# Nanobody mutations against a pufferfish pyrin domain-containing protein

The target is the pyrin domain-containing protein of Takifugu rubripes.

Target sequence: ASPTPPDILLNVLEHLTEDEFDKFKFYLKDPAGMGGFNPINEGQIDKKKRTVIVDLMVKAYKDQGAVEVTQKILEKIPRNDILQNLSAVSSDPEGQFLF

Starting nanobody, numbered sequentially along the chain: QVQLQESGGGLVQAGGSLRLSCAASGRTGRLKAEGWFRQAPGKEREFVAAVILGLGLTYNADSVKGRFTISRDNAKNTVSLQMNSLKPEDTAVYYCAASREFDFQESAIAYWGQGTQVTVSS

Predicted complex (target, then binder):
């Protein structure tokens, strides 16, 4: 099925290691890194699974805002590799990259 | 404000390959997703593949996973679809599509190309 904003968000979070996901949750609580978005309270975030964090972000920021917040946080972790589109044509069949 | 132009369609034997390209022109800076739909005669238009701009994420319909690869050249504003191991069931008009949202459901598509015919003979 074609991708929706929750699908996109979950896919991003599933590419993060546990340490990177902990950093992601840290930046969701940090007002300095949010670029004008209100942070989400610590009590809502701690120990929550990736799917729960997606739901919280969509509720707090709506679909498009949640993706924008996610992009900002990926810069800070950092995971700038996820922020780039996959390179042009690859002749290598094992060269599929999802960032 | 955005024009999409497909190229690369044609006739190919089953098992063969084709590469479709879609050039975007105009005010493309607000596009957030690009990709492909297809429509076979007498069927509804269906999702094929998408790339989420700015996140490097790609998606494929189940029917084409492992056979089709979507890619994007940001410098040329071009999205491409490499189609390998083609089957007669892949015969359709392929449409380039673009969204101004991080959403590639058909209802979220803002711009459509005119389509390019792909015919896979048995």

Every structure here, and every gain, loss or tie, was computed rather than measured.

## Step 1: L55K

L55K, in CDR2, was far inferior to the starting design by the score. Leucine had packed against target V12 and Q71, whereas lysine found no stable partner. The pose shifted, and binder G56 and F102 lost their backbone hydrogen bonds to target I82 and Q64. A charge probably suited this partly nonpolar patch poorly.

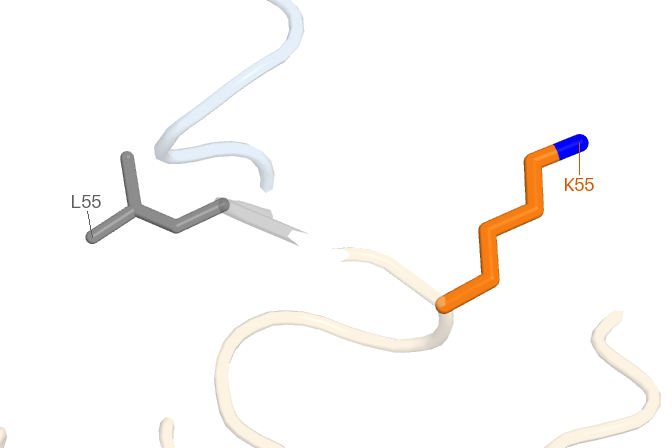
L55K with the old binder overlaid on the new pose, old side chain gray and new orange; target residues, blue in the close-ups, are too distant to appear here. In every panel, a dashed line is a polar contact in that particular model; a bond that most other predictions lack is treated as absent in the text.

## Step 2: F104L

By the score, F104L in CDR3 was inferior. Leucine kept the backbone hydrogen bond to target S2 but lost both the packing and the main-chain bond with P3. Binder Y59 and Q105 also lost contacts, although R72 gained one with target S87. A flat ring probably covered the proline better than a branched chain.

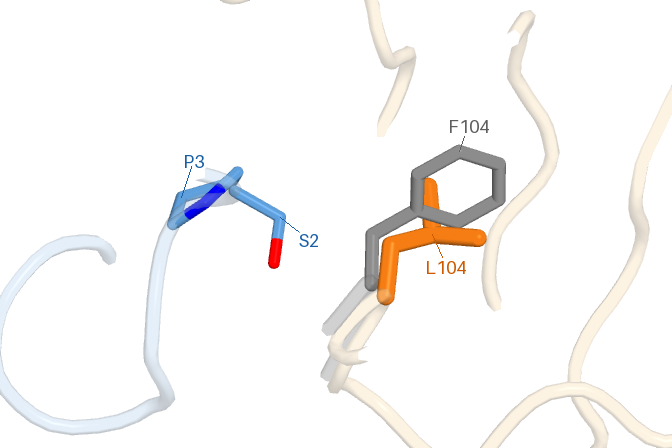
F104L beside target S2 and P3.

## Step 3: F102K

F102K proved far inferior by the score. This CDR3 phenylalanine had packed on target Q64 and V67 and made a backbone hydrogen bond to Q64. With lysine, the complex could not be modelled confidently, perhaps because a flexible, charged chain could not replace the ring's broad surface.

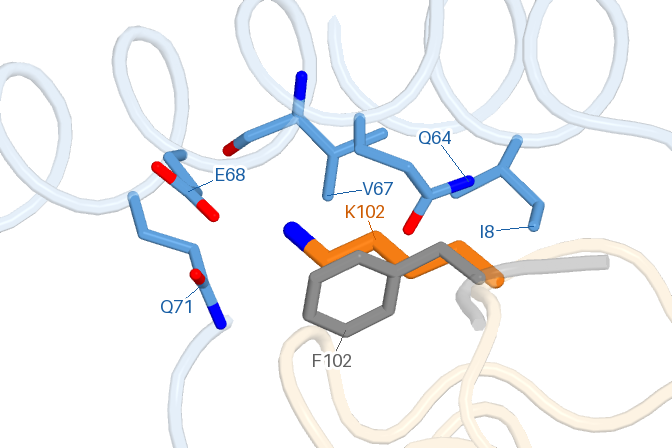
F102K overlaid on the earlier pose, near target Q64, V67 and E68.

## Step 4: K32S

The score placed K32S, in CDR1, as inferior to the start. Lysine had formed a salt bridge with target E68; serine, short and neutral, only grazed target Q64. The hydrogen bond from binder Y59 to target N11 also disappeared. The charge pair seemed useful in this design.

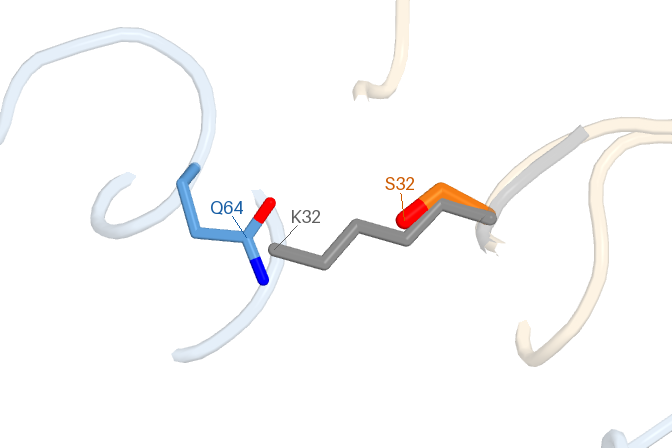
K32S near target Q64, with the old binder overlaid on the new pose.

## Step 5: F102L

F102L came out far inferior by the score. The ring's contacts with target Q64 and V67 gave way to an uncertain pose. Leucine is also hydrophobic, so nonpolar character alone was apparently insufficient.

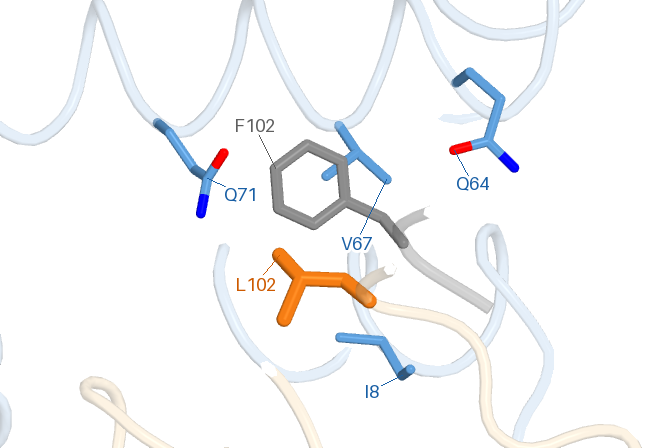
F102L with target I8, Q64, V67 and Q71.

## Step 6: F102Q

With F102Q, the design was again far inferior by the score. Glutamine could in principle hydrogen-bond to target Q64, but no reliable pose emerged. An amide seemed a poor substitute for a ring against target V67.

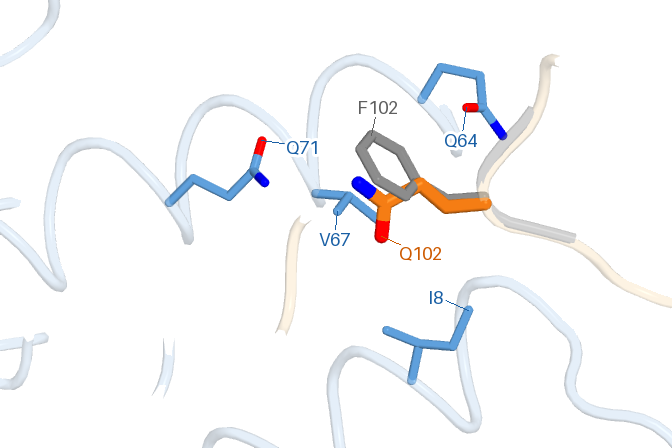
F102Q overlaid on the earlier pose, near target Q64 and V67.

## Step 7: A50E+D103N

The pair A50E+D103N was far inferior by the score. Binder A50 in CDR2 had rested on target P3, and D103 in CDR3 on P5; the variant had no dependable pose. Glutamate may have crowded P3, or the lost aspartate charge may have mattered, but the effects could not be separated.

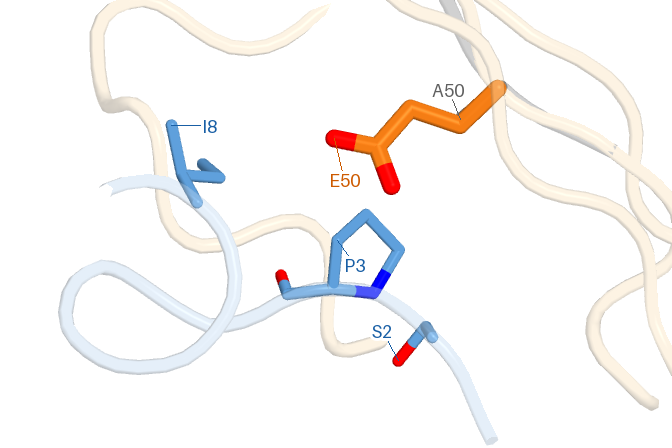
A50E overlaid on the earlier pose, near target S2, P3 and I8.

## Step 8: I52F

I52F, in CDR2, was inferior by the score. Phenylalanine retained isoleucine's packing on target I8 and also reached P3. However, the pose moved: binder A50 left P3, and the hydrogen bonds from Y59 to target N11 and F104 to target P3 broke. The ring probably displaced its neighbours.

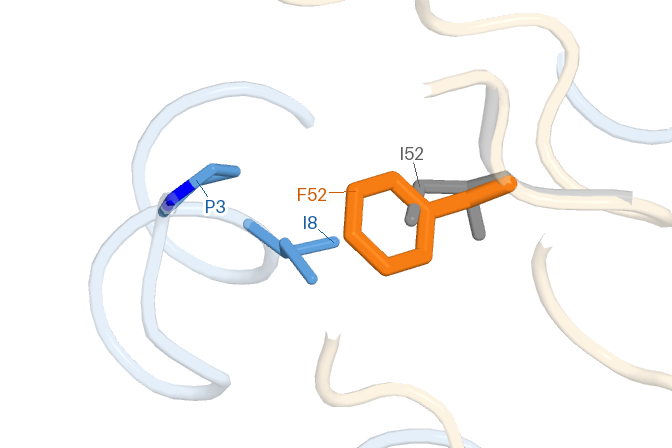
I52F against target P3 and I8, with the old binder overlaid on the new pose.

## Step 9: K32E+F102L

Together, K32E+F102L were far inferior by the score. The pair reversed the charge that had faced target E68 and removed the ring from Q64 and V67, leaving no trustworthy pose. F102L alone had done likewise, so the cost of the reversal remained unknown.

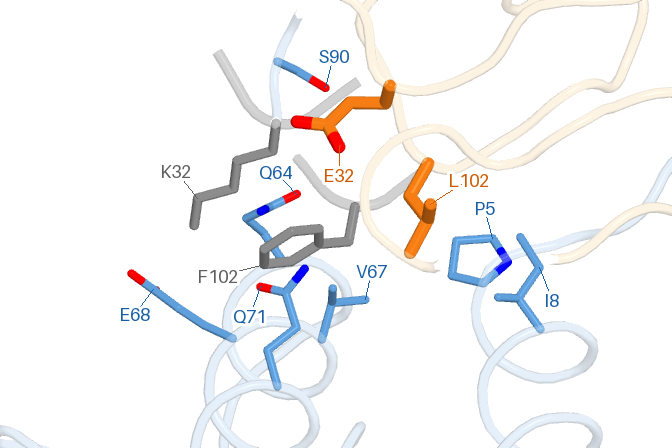
K32E+F102L with target Q64, V67 and E68.

## Step 10: D103V

D103V gave a design far inferior by the score. Aspartate had packed on target P5, and with valine the placement became uncertain. That contact does not explain so large a loss; a β-branched residue may have disturbed the CDR3 conformation.

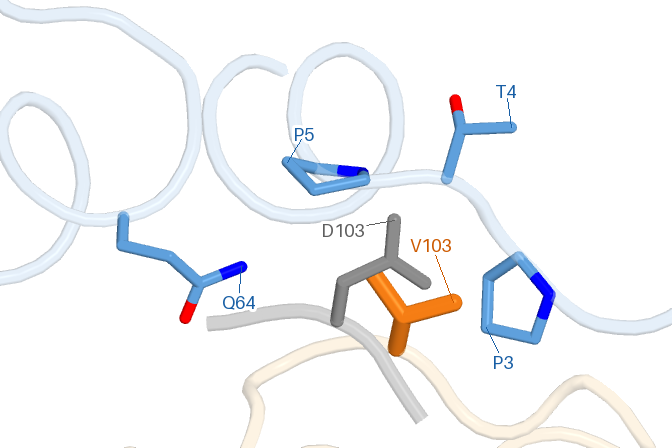
D103V near target P3, T4, P5 and Q64.

## Step 11: F102Y

F102Y was roughly level with the start by the score and was not kept. Tyrosine preserved the contacts with target Q64 and V67 and added a hydrogen bond to Q71, while the pose shifted and binder F104 lost its bond to target S2. Aromatic shape appeared to be what this position needed.

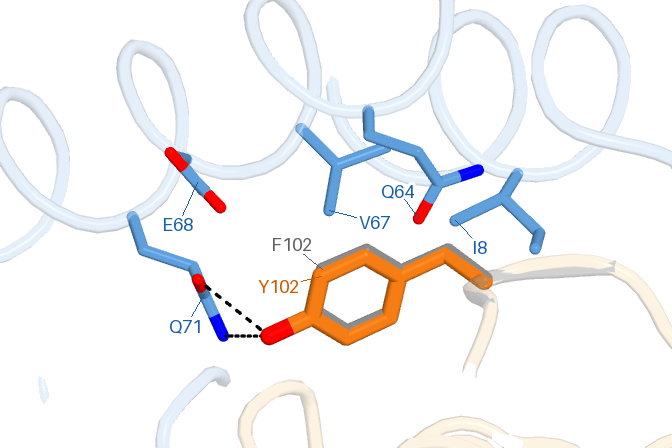
F102Y with target Q64, V67 and Q71, the old binder overlaid on the new pose.

## Step 12: G56Y+F102E

By the score, G56Y+F102E was far inferior. Binder G56 in CDR2 had made a main-chain hydrogen bond with target I82, and F102 had covered Q64 and V67. No convincing pose remained. Losing the ring could account for this, so G56Y could not be judged separately.

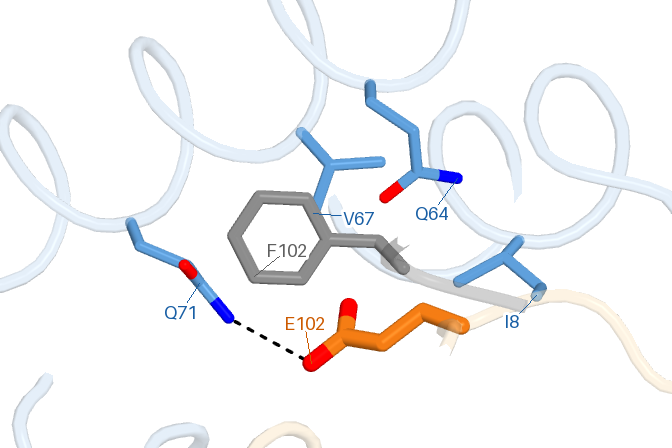
F102E near target I8, Q64, V67 and Q71.

## Step 13: L55F

L55F was superior by the score and became the best design so far. Phenylalanine kept leucine's contacts with target V12 and Q71 and added I8, V67 and L83. The pose shifted at the expense of the bond between binder G56 and target I82. The larger hydrophobe probably filled a space between helices that lysine had failed to occupy.

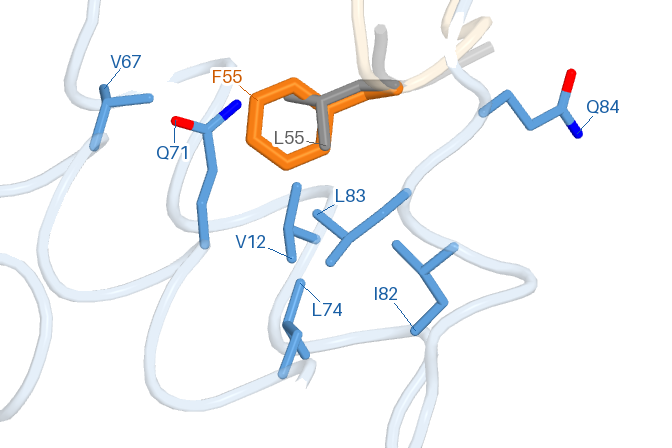
L55F among target V12, V67, Q71 and L83, with the old binder overlaid on the new pose.

## Step 14: F102L

Added to L55F, F102L was far inferior by the score. Without the ring on target Q64 and V67, the pose was once more unreliable. The extra packing at binder position 55 evidently could not compensate.

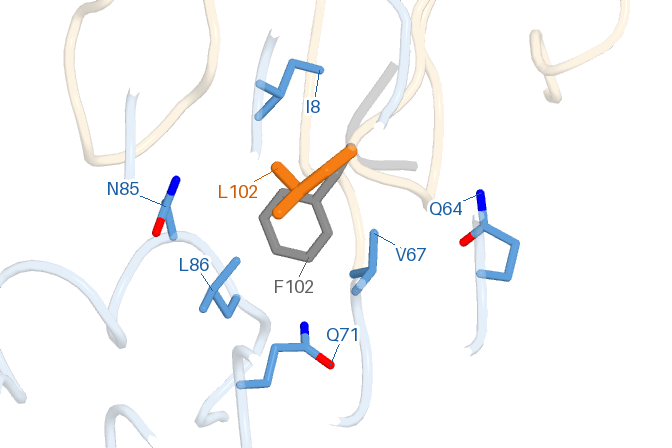
F102L near target Q64, V67, Q71 and L86.

## Step 15: L57Q+F104G

L57Q+F104G was far inferior, by the score, to the best design so far. Binder L57 in CDR2 had packed on target N11, and F104 on P3. The variant could not be placed with confidence. Glycine removes a ring and loosens the loop, a plausible cause, but neither mutation was tested alone.

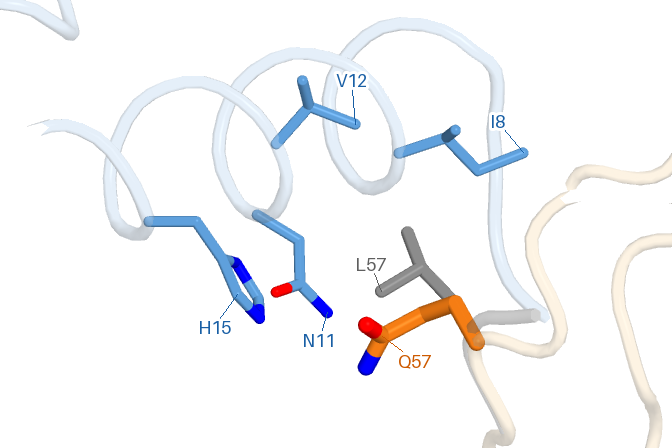
L57Q overlaid on the earlier pose, near target N11, V12 and H15.

## Step 16: E101L

The CDR3 mutation E101L was superior by the score and was carried forward with L55F. Leucine packed on target Q64 just as glutamate had, so the contacts do not explain the gain. Removing a charge from the interface may have reduced the cost of shedding water.

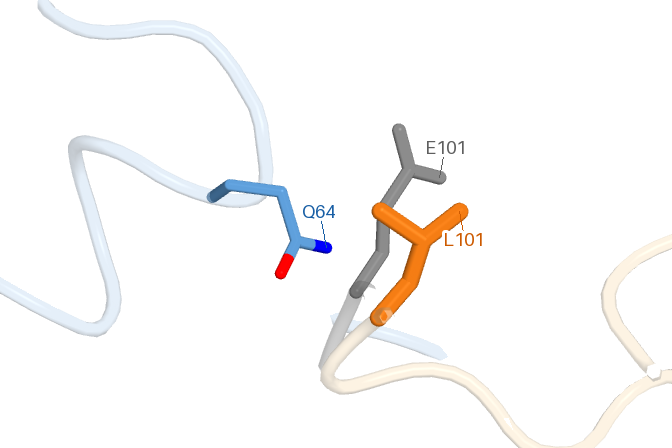
E101L against target Q64.

## Step 17: F102L

On the L55F+E101L background, F102L was far inferior by the score. This time a pose emerged, though shifted: leucine touched target I8 and V67 but lost Q64. Binder F55 slid from target V67 and Q71 toward I82, and binder K32 met target L86. The ring at 102 apparently helped keep F55 seated.

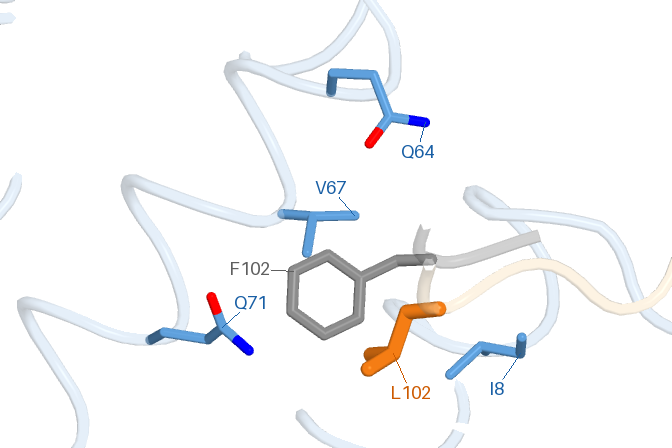
F102L with target I8, Q64, V67 and Q71.

## Step 18: L31S

The score left L31S, in CDR1, about even with the best design so far, and leucine was retained. It had made no persistent target contact, and serine merely brushed target L98 in a shifted pose. This side chain seemed to contribute little.

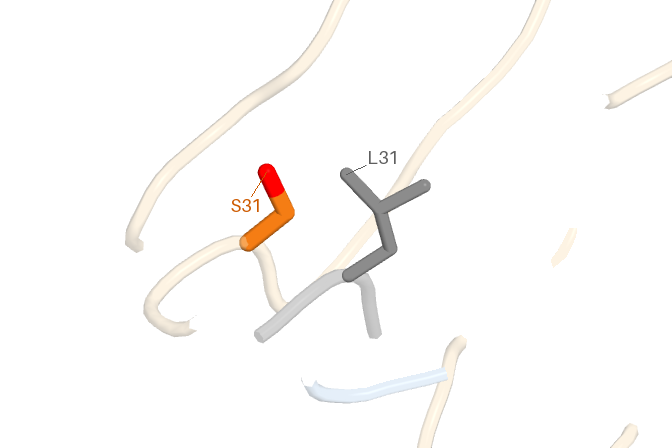
L31S, with no target residue near enough to draw.

## Step 19: G56H+Y59M

G56H+Y59M, both in CDR2, was superior by the score and was kept. Histidine had glycine's main-chain bond with target I82, which was present again in the preceding design; it also packed on I82 and Q84 and hydrogen-bonded to the L83 backbone. Methionine kept tyrosine's packing on target P3 and I8 but exchanged N11 for D7.

Binder F55 reached target L74, and binder G29 and R72 gained hydrogen bonds to S90 and V89, while a few contacts with target residues 1 to 3 lapsed. The broader interface may explain the gain, but neither mutation can take the credit alone.

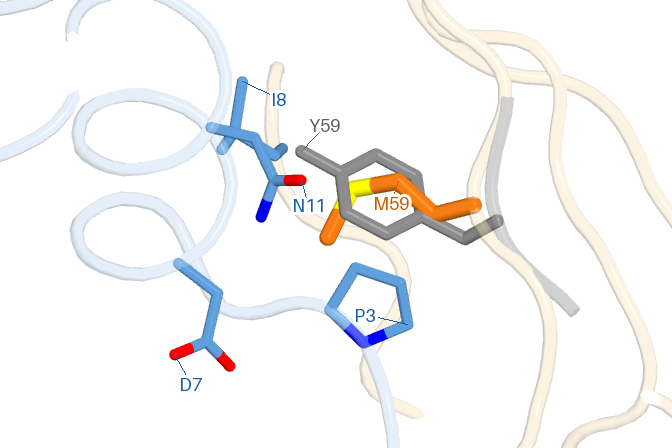
Y59M with target P3, D7, I8 and N11.

## The resulting design

The best design overall carried L55F+G56H+Y59M+E101L. It was far superior to the start by the score, with a confidently predicted interface.

Final sequence: QVQLQESGGGLVQAGGSLRLSCAASGRTGRLKAEGWFRQAPGKEREFVAAVILGFHLTMNADSVKGRFTISRDNAKNTVSLQMNSLKPEDTAVYYCAASRLFDFQESAIAYWGQGTQVTVSS

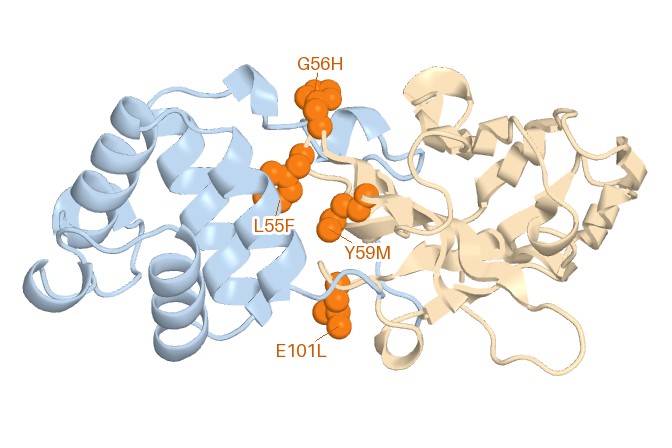
The final complex, target pale blue and binder pale orange, with side chains that differ from the start as orange spheres.

## What this target wants

The predictions favored three aromatic anchors on the binder: phenylalanine at 55 among target V12, V67, Q71, L74 and L83; phenylalanine or tyrosine at 102 on Q64 and V67; and phenylalanine at 104 on P3. Around these, they favored a compact hydrophobe at 52 against target I8, aspartate over valine at 103 beside P5, and leucine over glutamate at 101 beside Q64. Histidine at 56, along target I82 to Q84, and methionine at 59, on P3, D7 and I8, were supported only as a pair. Lysine at 32 was preferred to serine, although its salt bridge was absent from the final model.

The predictions argued against lysine at 55, a bulky ring at 52, leucine at 104 and, most consistently, any of the non-aromatic residues tried at 102. New contacts were not enough in themselves: they accompanied predicted gains when the aromatic anchors stayed seated.